# Design review of a minibinder against Dps

The target was Dps, the bacterial DNA starvation/stationary phase protection protein.

Target sequence: MHNTKIDIEKETRESIIEMLNARLADSLDLKSQAKQGHWNLKGMSFIALHELFDQVATEVEDYSDMIAERVTILGGTAEGTVRVAAEKSTLSQYPMEITDGRDHVDALSTALSEFARATRANIDDSDEAGDAVTADLFTEVARGTDKLLWFVEAHIQN

Starting binder sequence: STGFTAEEEEILLRMSFEFLLKLDPAEFERVKRYHGLDDPYDPAELKAFFDQAIAQVRAAAAQ

Modelled complex:
Amino acid sequence: MHNTKIDIEKETRESIIEMLNARLADSLDLKSQAKQGHWNLKGMSFIALHELFDQVATEVEDYSDMIAERVTILGGTAEGTVRVAAEKSTLSQYPMEITDGRDHVDALSTALSEFARATRANIDDSDEAGDAVTADLFTEVARGTDKLLWFVEAHIQN
Amino acid sequence: STGFTAEEEEILLRMSFEFLLKLDPAEFERVKRYHGLDDPYDPAELKAFFDQAIAQVRAAAAQ
Repeated sequence: MHNTKIDIEKETRESIIEMLNARLADSLDLKSQAKQGHWNLKGMSFIALHELFDQVATEVEDYSDMIAERVTILGGTAEGTVRVAAEKSTLSQYPMEITDGRDHVDALSTALSEFARATRANIDDSDEAGDAVTADLFTEVARGTDKLLWFVEAHIQN
Repeated sequence: STGFTAEEEEILLRMSFEFLLKLDPAEFERVKRYHGLDDPYDPAELKAFFDQAIAQVRAAAAQ
């Protein structure tokens, strides 16, 4: 781990880096899941969903960048390759054999919900560990993820 | 078959139509072709096409 003049103890930075790399893996998986739905939603009824899923992918990519850069700022190594994300992601898998458009919405909303929940838990964990700046970063990501989930859920009536 | 309820499918059709109306001309043609709406539609023709699709969804639900 690289030295830094940031006024956070090394043991705290190591713990925070672990949380960040876990959410980085999730975020890369989430982006790929959004693209999967985007590529497989076609037709008259799905024009808005096709574009919404691409918007989700784009915004989640920004979250990946924010998370990965915080890792390196704290002196760590961002662990952001596809095979690492596949191994470490905690998200439910996106079904490959979807035949109904509603199943795409269910799959992405599930993944968004799981990512938001894990990220929200890390707000408290990082703040308690002594890194309020990382807690603020996780707050921004969780808030944005909740908004994306709200948009996706607007296509389903209960 | 989409797996959606009639009410959900109507929402999807309305949102898809509203999205198409916001595109510049080049993007409008690209998105139409991607989704298989190959006929040349102006906004009035497109509205009628979507209104008819919504009516069919409603009629099917009433049976």

All structures and outcomes described here were computed, and none was measured in an experiment.

Round 1. The predicted effect of E7→Y was neutral for binding. In the binder's first helix, E7 had only grazed target Q157, and the tyrosine rested against that residue more fully. An aromatic ring can cover a glutamine side chain, but this contact at the edge of the site apparently added little. The starting sequence remained the working design.

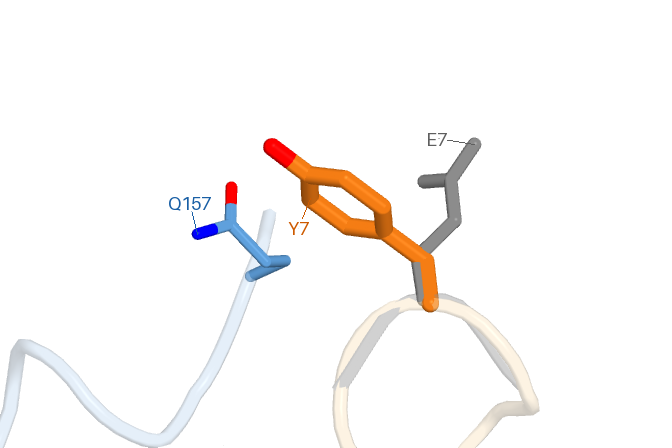
Binder mutation E7→Y beside target Q157, with the old side chain in gray, the new one in orange and the target in blue. In every panel, a dashed line is a polar contact in that particular model; the text follows the consensus of the predictions, so the two can differ.

Round 2. For T2→W, the computed verdict was that binding worsened. T2, in the binder's N-terminal loop, had lain against target F46 and formed backbone-to-backbone hydrogen bonds with target G101 and R102. The tryptophan variant could not be placed on the target reliably, so its contacts were unknown. The bulky indole may have been hard to accommodate where the two backbones ran so close together. T2 was kept.

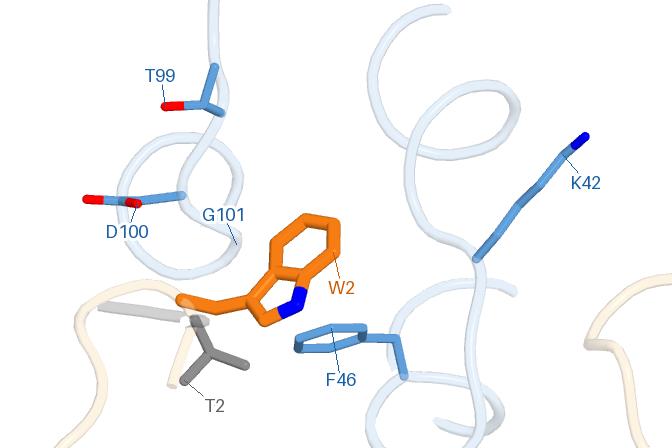
Binder mutation T2→W with target K42, F46, T99, D100 and G101.

Round 3. When the binder took on F49→V, the result was a predicted improvement in binding. This position in the third helix touched target M44 with either side chain, so the contacts alone did not explain the gain. One possibility is that the smaller valine fitted more comfortably beside binder F50 and A53, which met the same methionine, while keeping the patch hydrophobic. V49 entered the working design.

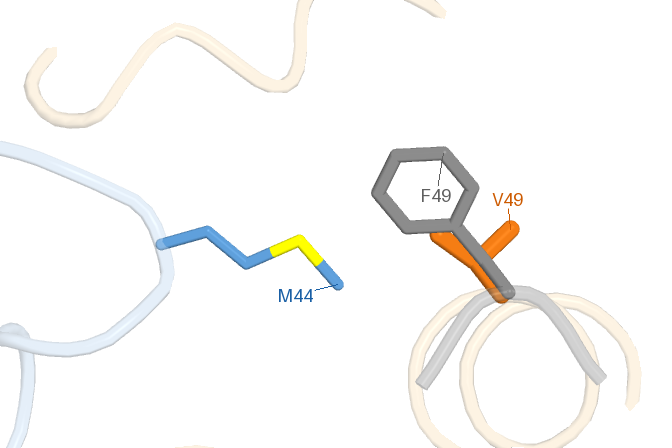
Binder mutation F49→V beside target M44.

Round 4. M15→R, applied to the working design, yielded a binder predicted to hold the target more tightly. M15, in the first helix, had leaned on target H155. Arginine preserved that contact and added hydrogen bonds to the backbone of target H155 and Q157. Nearby, binder I11 gained contacts with target I156 and N158, while binder L12 lost those with target L49 and H155. Backbone carbonyls are often left exposed where a helix ends, as the target's does here, which probably suited a long, positively charged hydrogen-bond donor. R15 was carried forward.

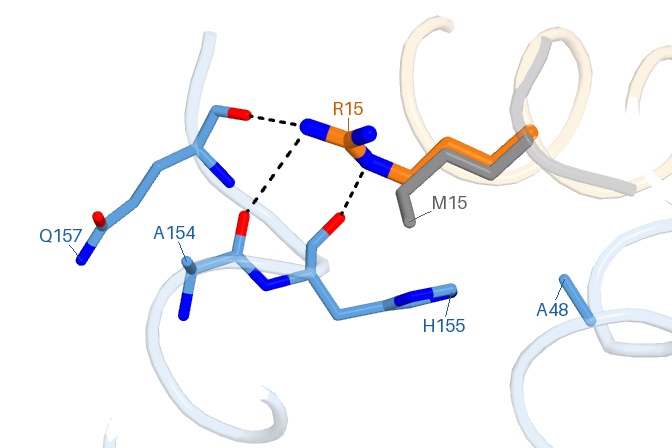
Binder mutation M15→R with target A48, A154, H155 and Q157.

Round 5. The modelled effect of L12→F was strongly unfavorable for binding. From the first helix, L12 had reached both target S45 and target I156, bridging two stretches that are far apart in sequence. With phenylalanine, no dependable arrangement of the complex emerged. Both side chains are hydrophobic, so the likelier problem was shape, with a broad, rigid ring entering a space that suited leucine. The mutation was dropped.

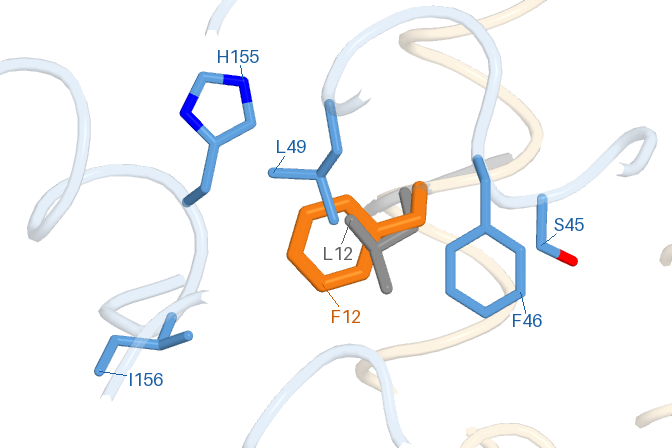
Binder mutation L12→F with target S45, F46, L49, H155 and I156.

Round 6. The verdict on G3→D was that predicted binding improved. In the N-terminal loop, the backbone of G3 had formed a hydrogen bond to target R102. The aspartate instead sat near target D100, a pairing of negative charges that would ordinarily be a cost, so the contacts did not account for the result. Replacing glycine might have made the loop less flexible, though this was only conjecture. D3 joined V49 and R15 in the working design.

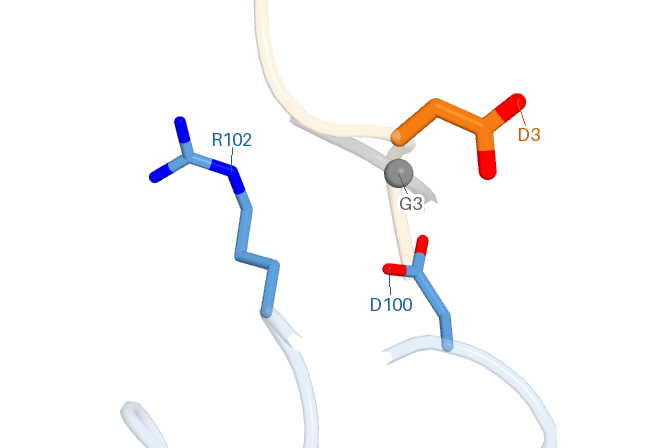
Binder mutation G3→D with target D100 and R102.

Round 7. Giving the binder F50→R resulted in a large predicted loss of binding. F50, in the third helix, had been part of the hydrophobic group around target M44, whereas arginine made no lasting contact with the target. Binder F17 came into contact with that methionine, and binder F19 lost touch with target A48. A charged side chain was probably a poor substitute for the ring, both against the methionine and among the binder's own nonpolar residues. F50 stayed.

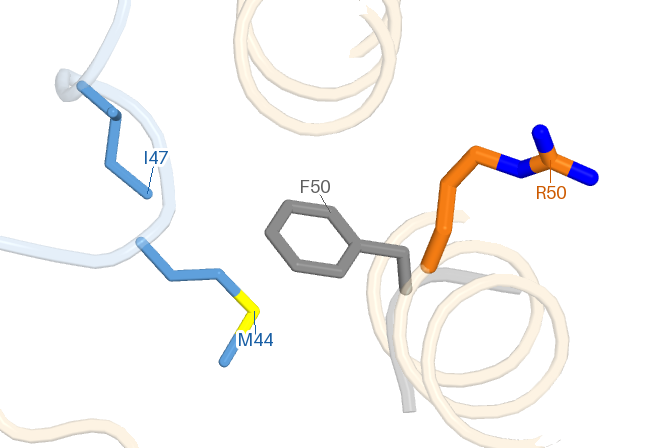
Binder mutation F50→R with target M44 and I47.

Round 8. T2→Q yielded a binder computed to be about equivalent to the working design. By this stage, T2 in the N-terminal loop only brushed target D100, R102 and D103, and glutamine did the same. Exchanging one neutral polar residue for another seemed to matter little at so loose a contact. Tryptophan had fared worse here, but it was larger and had been tried when the loop was more closely engaged. T2 was retained.

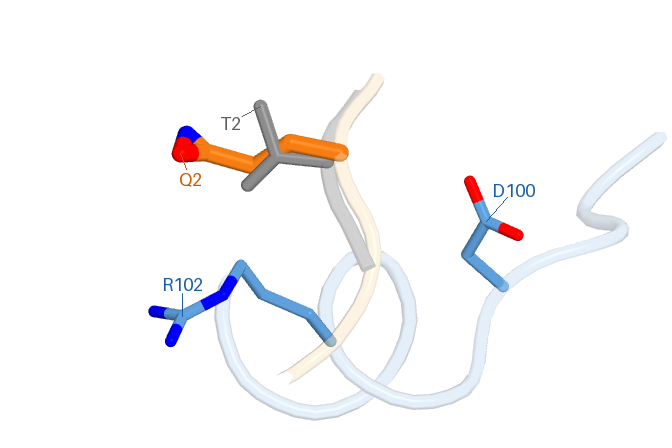
Binder mutation T2→Q with target D100 and R102.

Round 9. The predicted effect of H35→D was highly unfavorable for binding. H35, in the second helix, had nestled among target K42, G43, I47 and H50 and formed a hydrogen bond to the backbone of G43. The aspartate variant had no trustworthy placement on the target. Aspartate lacks the ring's flat surface, and its side chain normally cannot donate a hydrogen bond. Any attraction to target K42 evidently failed to compensate, and the working design kept H35.

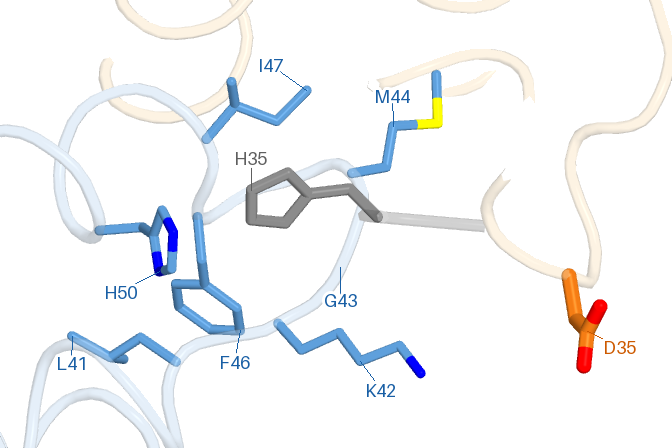
Binder mutation H35→D, with the variant laid onto the earlier design's pose, among target residues including K42, G43, I47 and H50.

Round 10. For the reversion V49→F, the computed verdict was that binding worsened sharply. As before, both side chains met target M44 from the third helix. Elsewhere, binder Y34 lost its hydrogen bond to the backbone of target W39, and the backbone of binder T2 gained one to target D100. The result agreed in direction with round 3, and the distant changes suggested that the larger ring altered how the binder's helices sat on the target. V49 remained in place.

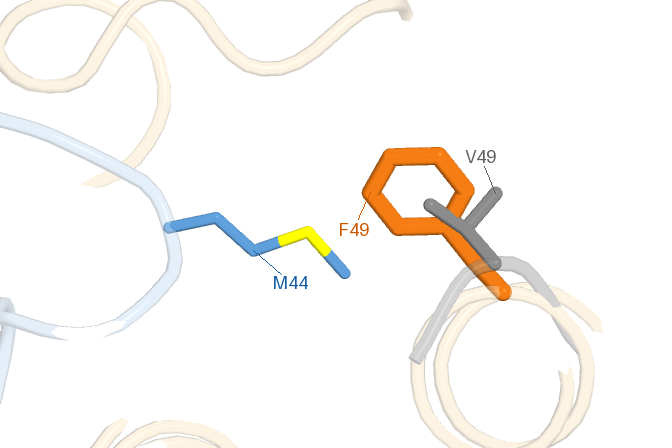
Binder mutation V49→F beside target M44.

Round 11. When the binder took on I11→R, the result was a steep loss of predicted binding. I11, in the first helix, had lain along target I156, Q157 and N158. Arginine still touched Q157 and formed hydrogen bonds to its backbone and to N158. However, binder R15 lost its bonds to the backbone of target H155 and Q157. Binder F19 also left target A48, while binder L12 regained target L49 and H155. Two arginines one helical turn apart may have competed for the target's C-terminus, so that the new bonds came at the expense of existing ones. I11 was kept.

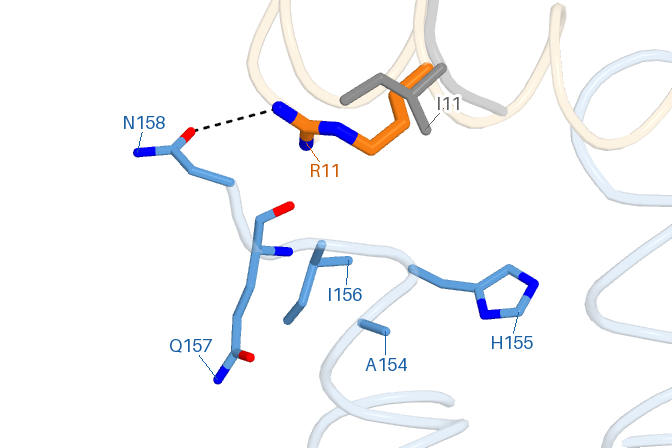
Binder mutation I11→R with target A154, H155, I156, Q157 and N158.

Round 12. R15→A yielded a binder predicted to be much looser than the working design. Alanine at this first-helix position only skimmed target A48 and H155 and could not replace the arginine's hydrogen bonds. Binder I11 lost target I156 and N158, and binder L12 traded target I156 for L49. A restored hydrogen bond from binder E8 to the backbone of target Q157 did not make up the difference. With methionine and alanine both ranking below arginine, the position appeared to reward reach combined with hydrogen bonding. R15 stayed.

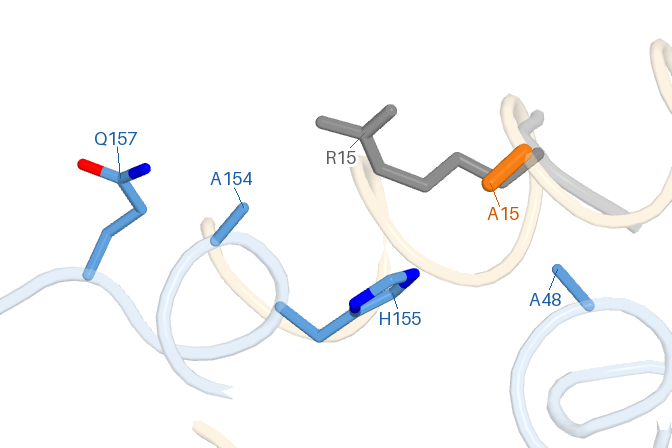
Binder mutation R15→A with target A48, A154, H155 and Q157.

Round 13. The modelled effect of S16→Y was severely unfavorable for binding. S16, in the first helix, had touched target I47 and formed hydrogen bonds to the backbone of target M44, S45, I47 and A48, where a loop turns into a helix. No reliable bound structure was obtained for the variant. Tyrosine also carries a hydroxyl, but at the far end of a large ring, which presumably could not fit where serine had tucked against the backbone. The mutation was discarded.

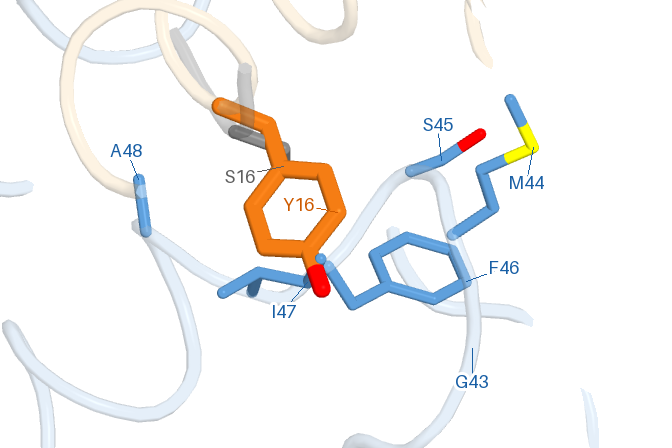
Binder mutation S16→Y, with the variant laid onto the earlier design's pose, beside target G43 through A48.

Round 14. The verdict on L13→M was that predicted binding worsened greatly. L13, in the first helix, had pressed against target M44 and S45, whereas the methionine variant's position on the target was too uncertain to interpret. The known contacts did not explain so large a penalty for a conservative exchange. Branched leucine may have offered a firmer, better-matched surface than the flexible methionine. L13 was retained.

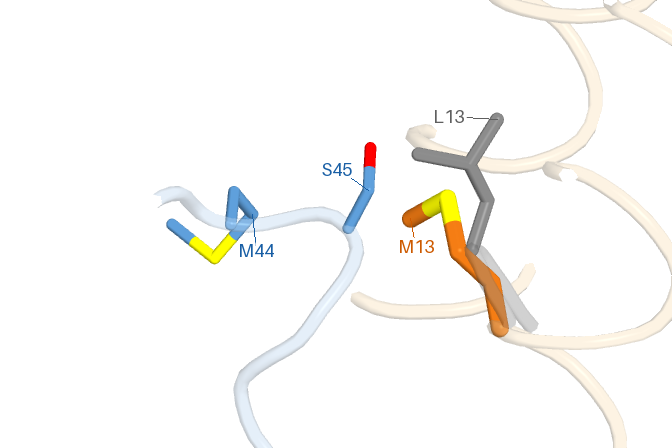
Binder mutation L13→M with target M44 and S45.

Round 15. Giving the binder D39→L resulted in a computed improvement in binding. D39, in the loop between the second and third helices, had made no consistent contact with the target, and leucine only just reached target I47. So light a touch was a thin explanation for the gain. Removing a charge near a hydrophobic patch, or changing the loop's preferred shape, could also have contributed. L39 was taken into the working design.

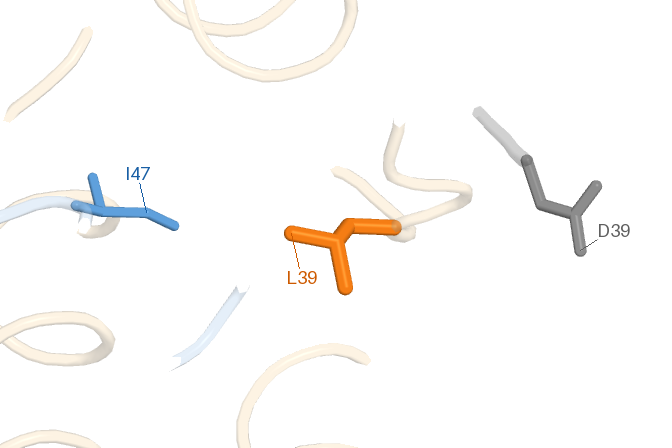
Binder mutation D39→L near target I47, with the old binder laid onto the new pose.

Round 16. L37→Y yielded a binder expected to hold the target more loosely. L37, in the same loop, had rested on target M44. Tyrosine kept that contact, reached target G43 and formed a hydrogen bond to the backbone of M44, while binder L12 picked up target F46. In exchange, binder H35 lost its contact with target K42 and its bond to the backbone of target G43, and binder S1 lost its bond to target D100. The ring probably disturbed the neighboring histidine at a cost greater than its own contribution. L37 was kept.

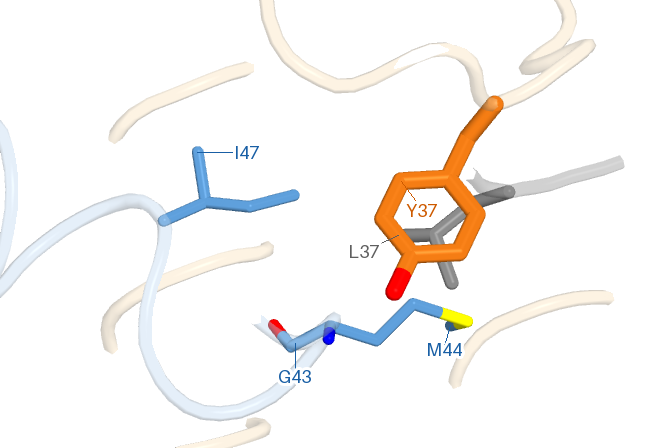
Binder mutation L37→Y with target G43, M44 and I47.

The best design in the series was the one from round 15, carrying G3→D/M15→R/D39→L/F49→V. It ranked far above the starting design in predicted binding, and its interface was modelled with confidence.

Final binder sequence: STDFTAEEEEILLRRSFEFLLKLDPAEFERVKRYHGLDLPYDPAELKAVFDQAIAQVRAAAAQ

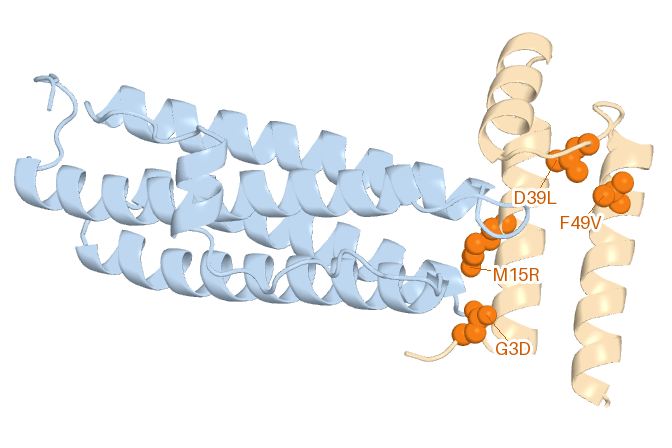
The whole final complex, with the target in pale blue, the binder in pale orange and the side chains that differ from the start as orange spheres.

The predictions favored a binder that held two parts of Dps together: the stretch from W39 to E51 and the C-terminal residues A154 to N158. Target M44 was best served by hydrophobic neighbors, namely binder L13, L37, F50 and A53. Valine was preferred to phenylalanine at binder position 49, although it was not itself a contact in the final model. The target backbone on either side of M44 suited a small hydroxyl at binder position 16 and a histidine at 35. At the target's C-terminus, the preference was for branched aliphatic residues at binder positions 11 and 12, with an arginine at 15 to reach the backbone.

Other contacts in the final model were never tested by mutation. Binder E8 formed a salt bridge with target R102, binder F4 lay against target F46, and binder F19 and L20 covered target I47. Binder S1, E9 and Y34 supplied hydrogen bonds to target D100 and D103, to S45 and to the W39 backbone, respectively. Among the peripheral binder positions, aspartate at 3 and leucine at 39 were favored for unclear reasons, while glutamine at 2 and tyrosine at 7 made little difference.

The predictions disfavored large aromatic residues at binder positions 2, 12, 16, 37 and 49, arginine at 11 or 50, aspartate at 35, and even methionine at 13. They also favored preserving the bonds that binder R15 and H35 made to the target backbone, since the variants that gained new hydrogen bonds while losing these ranked lower.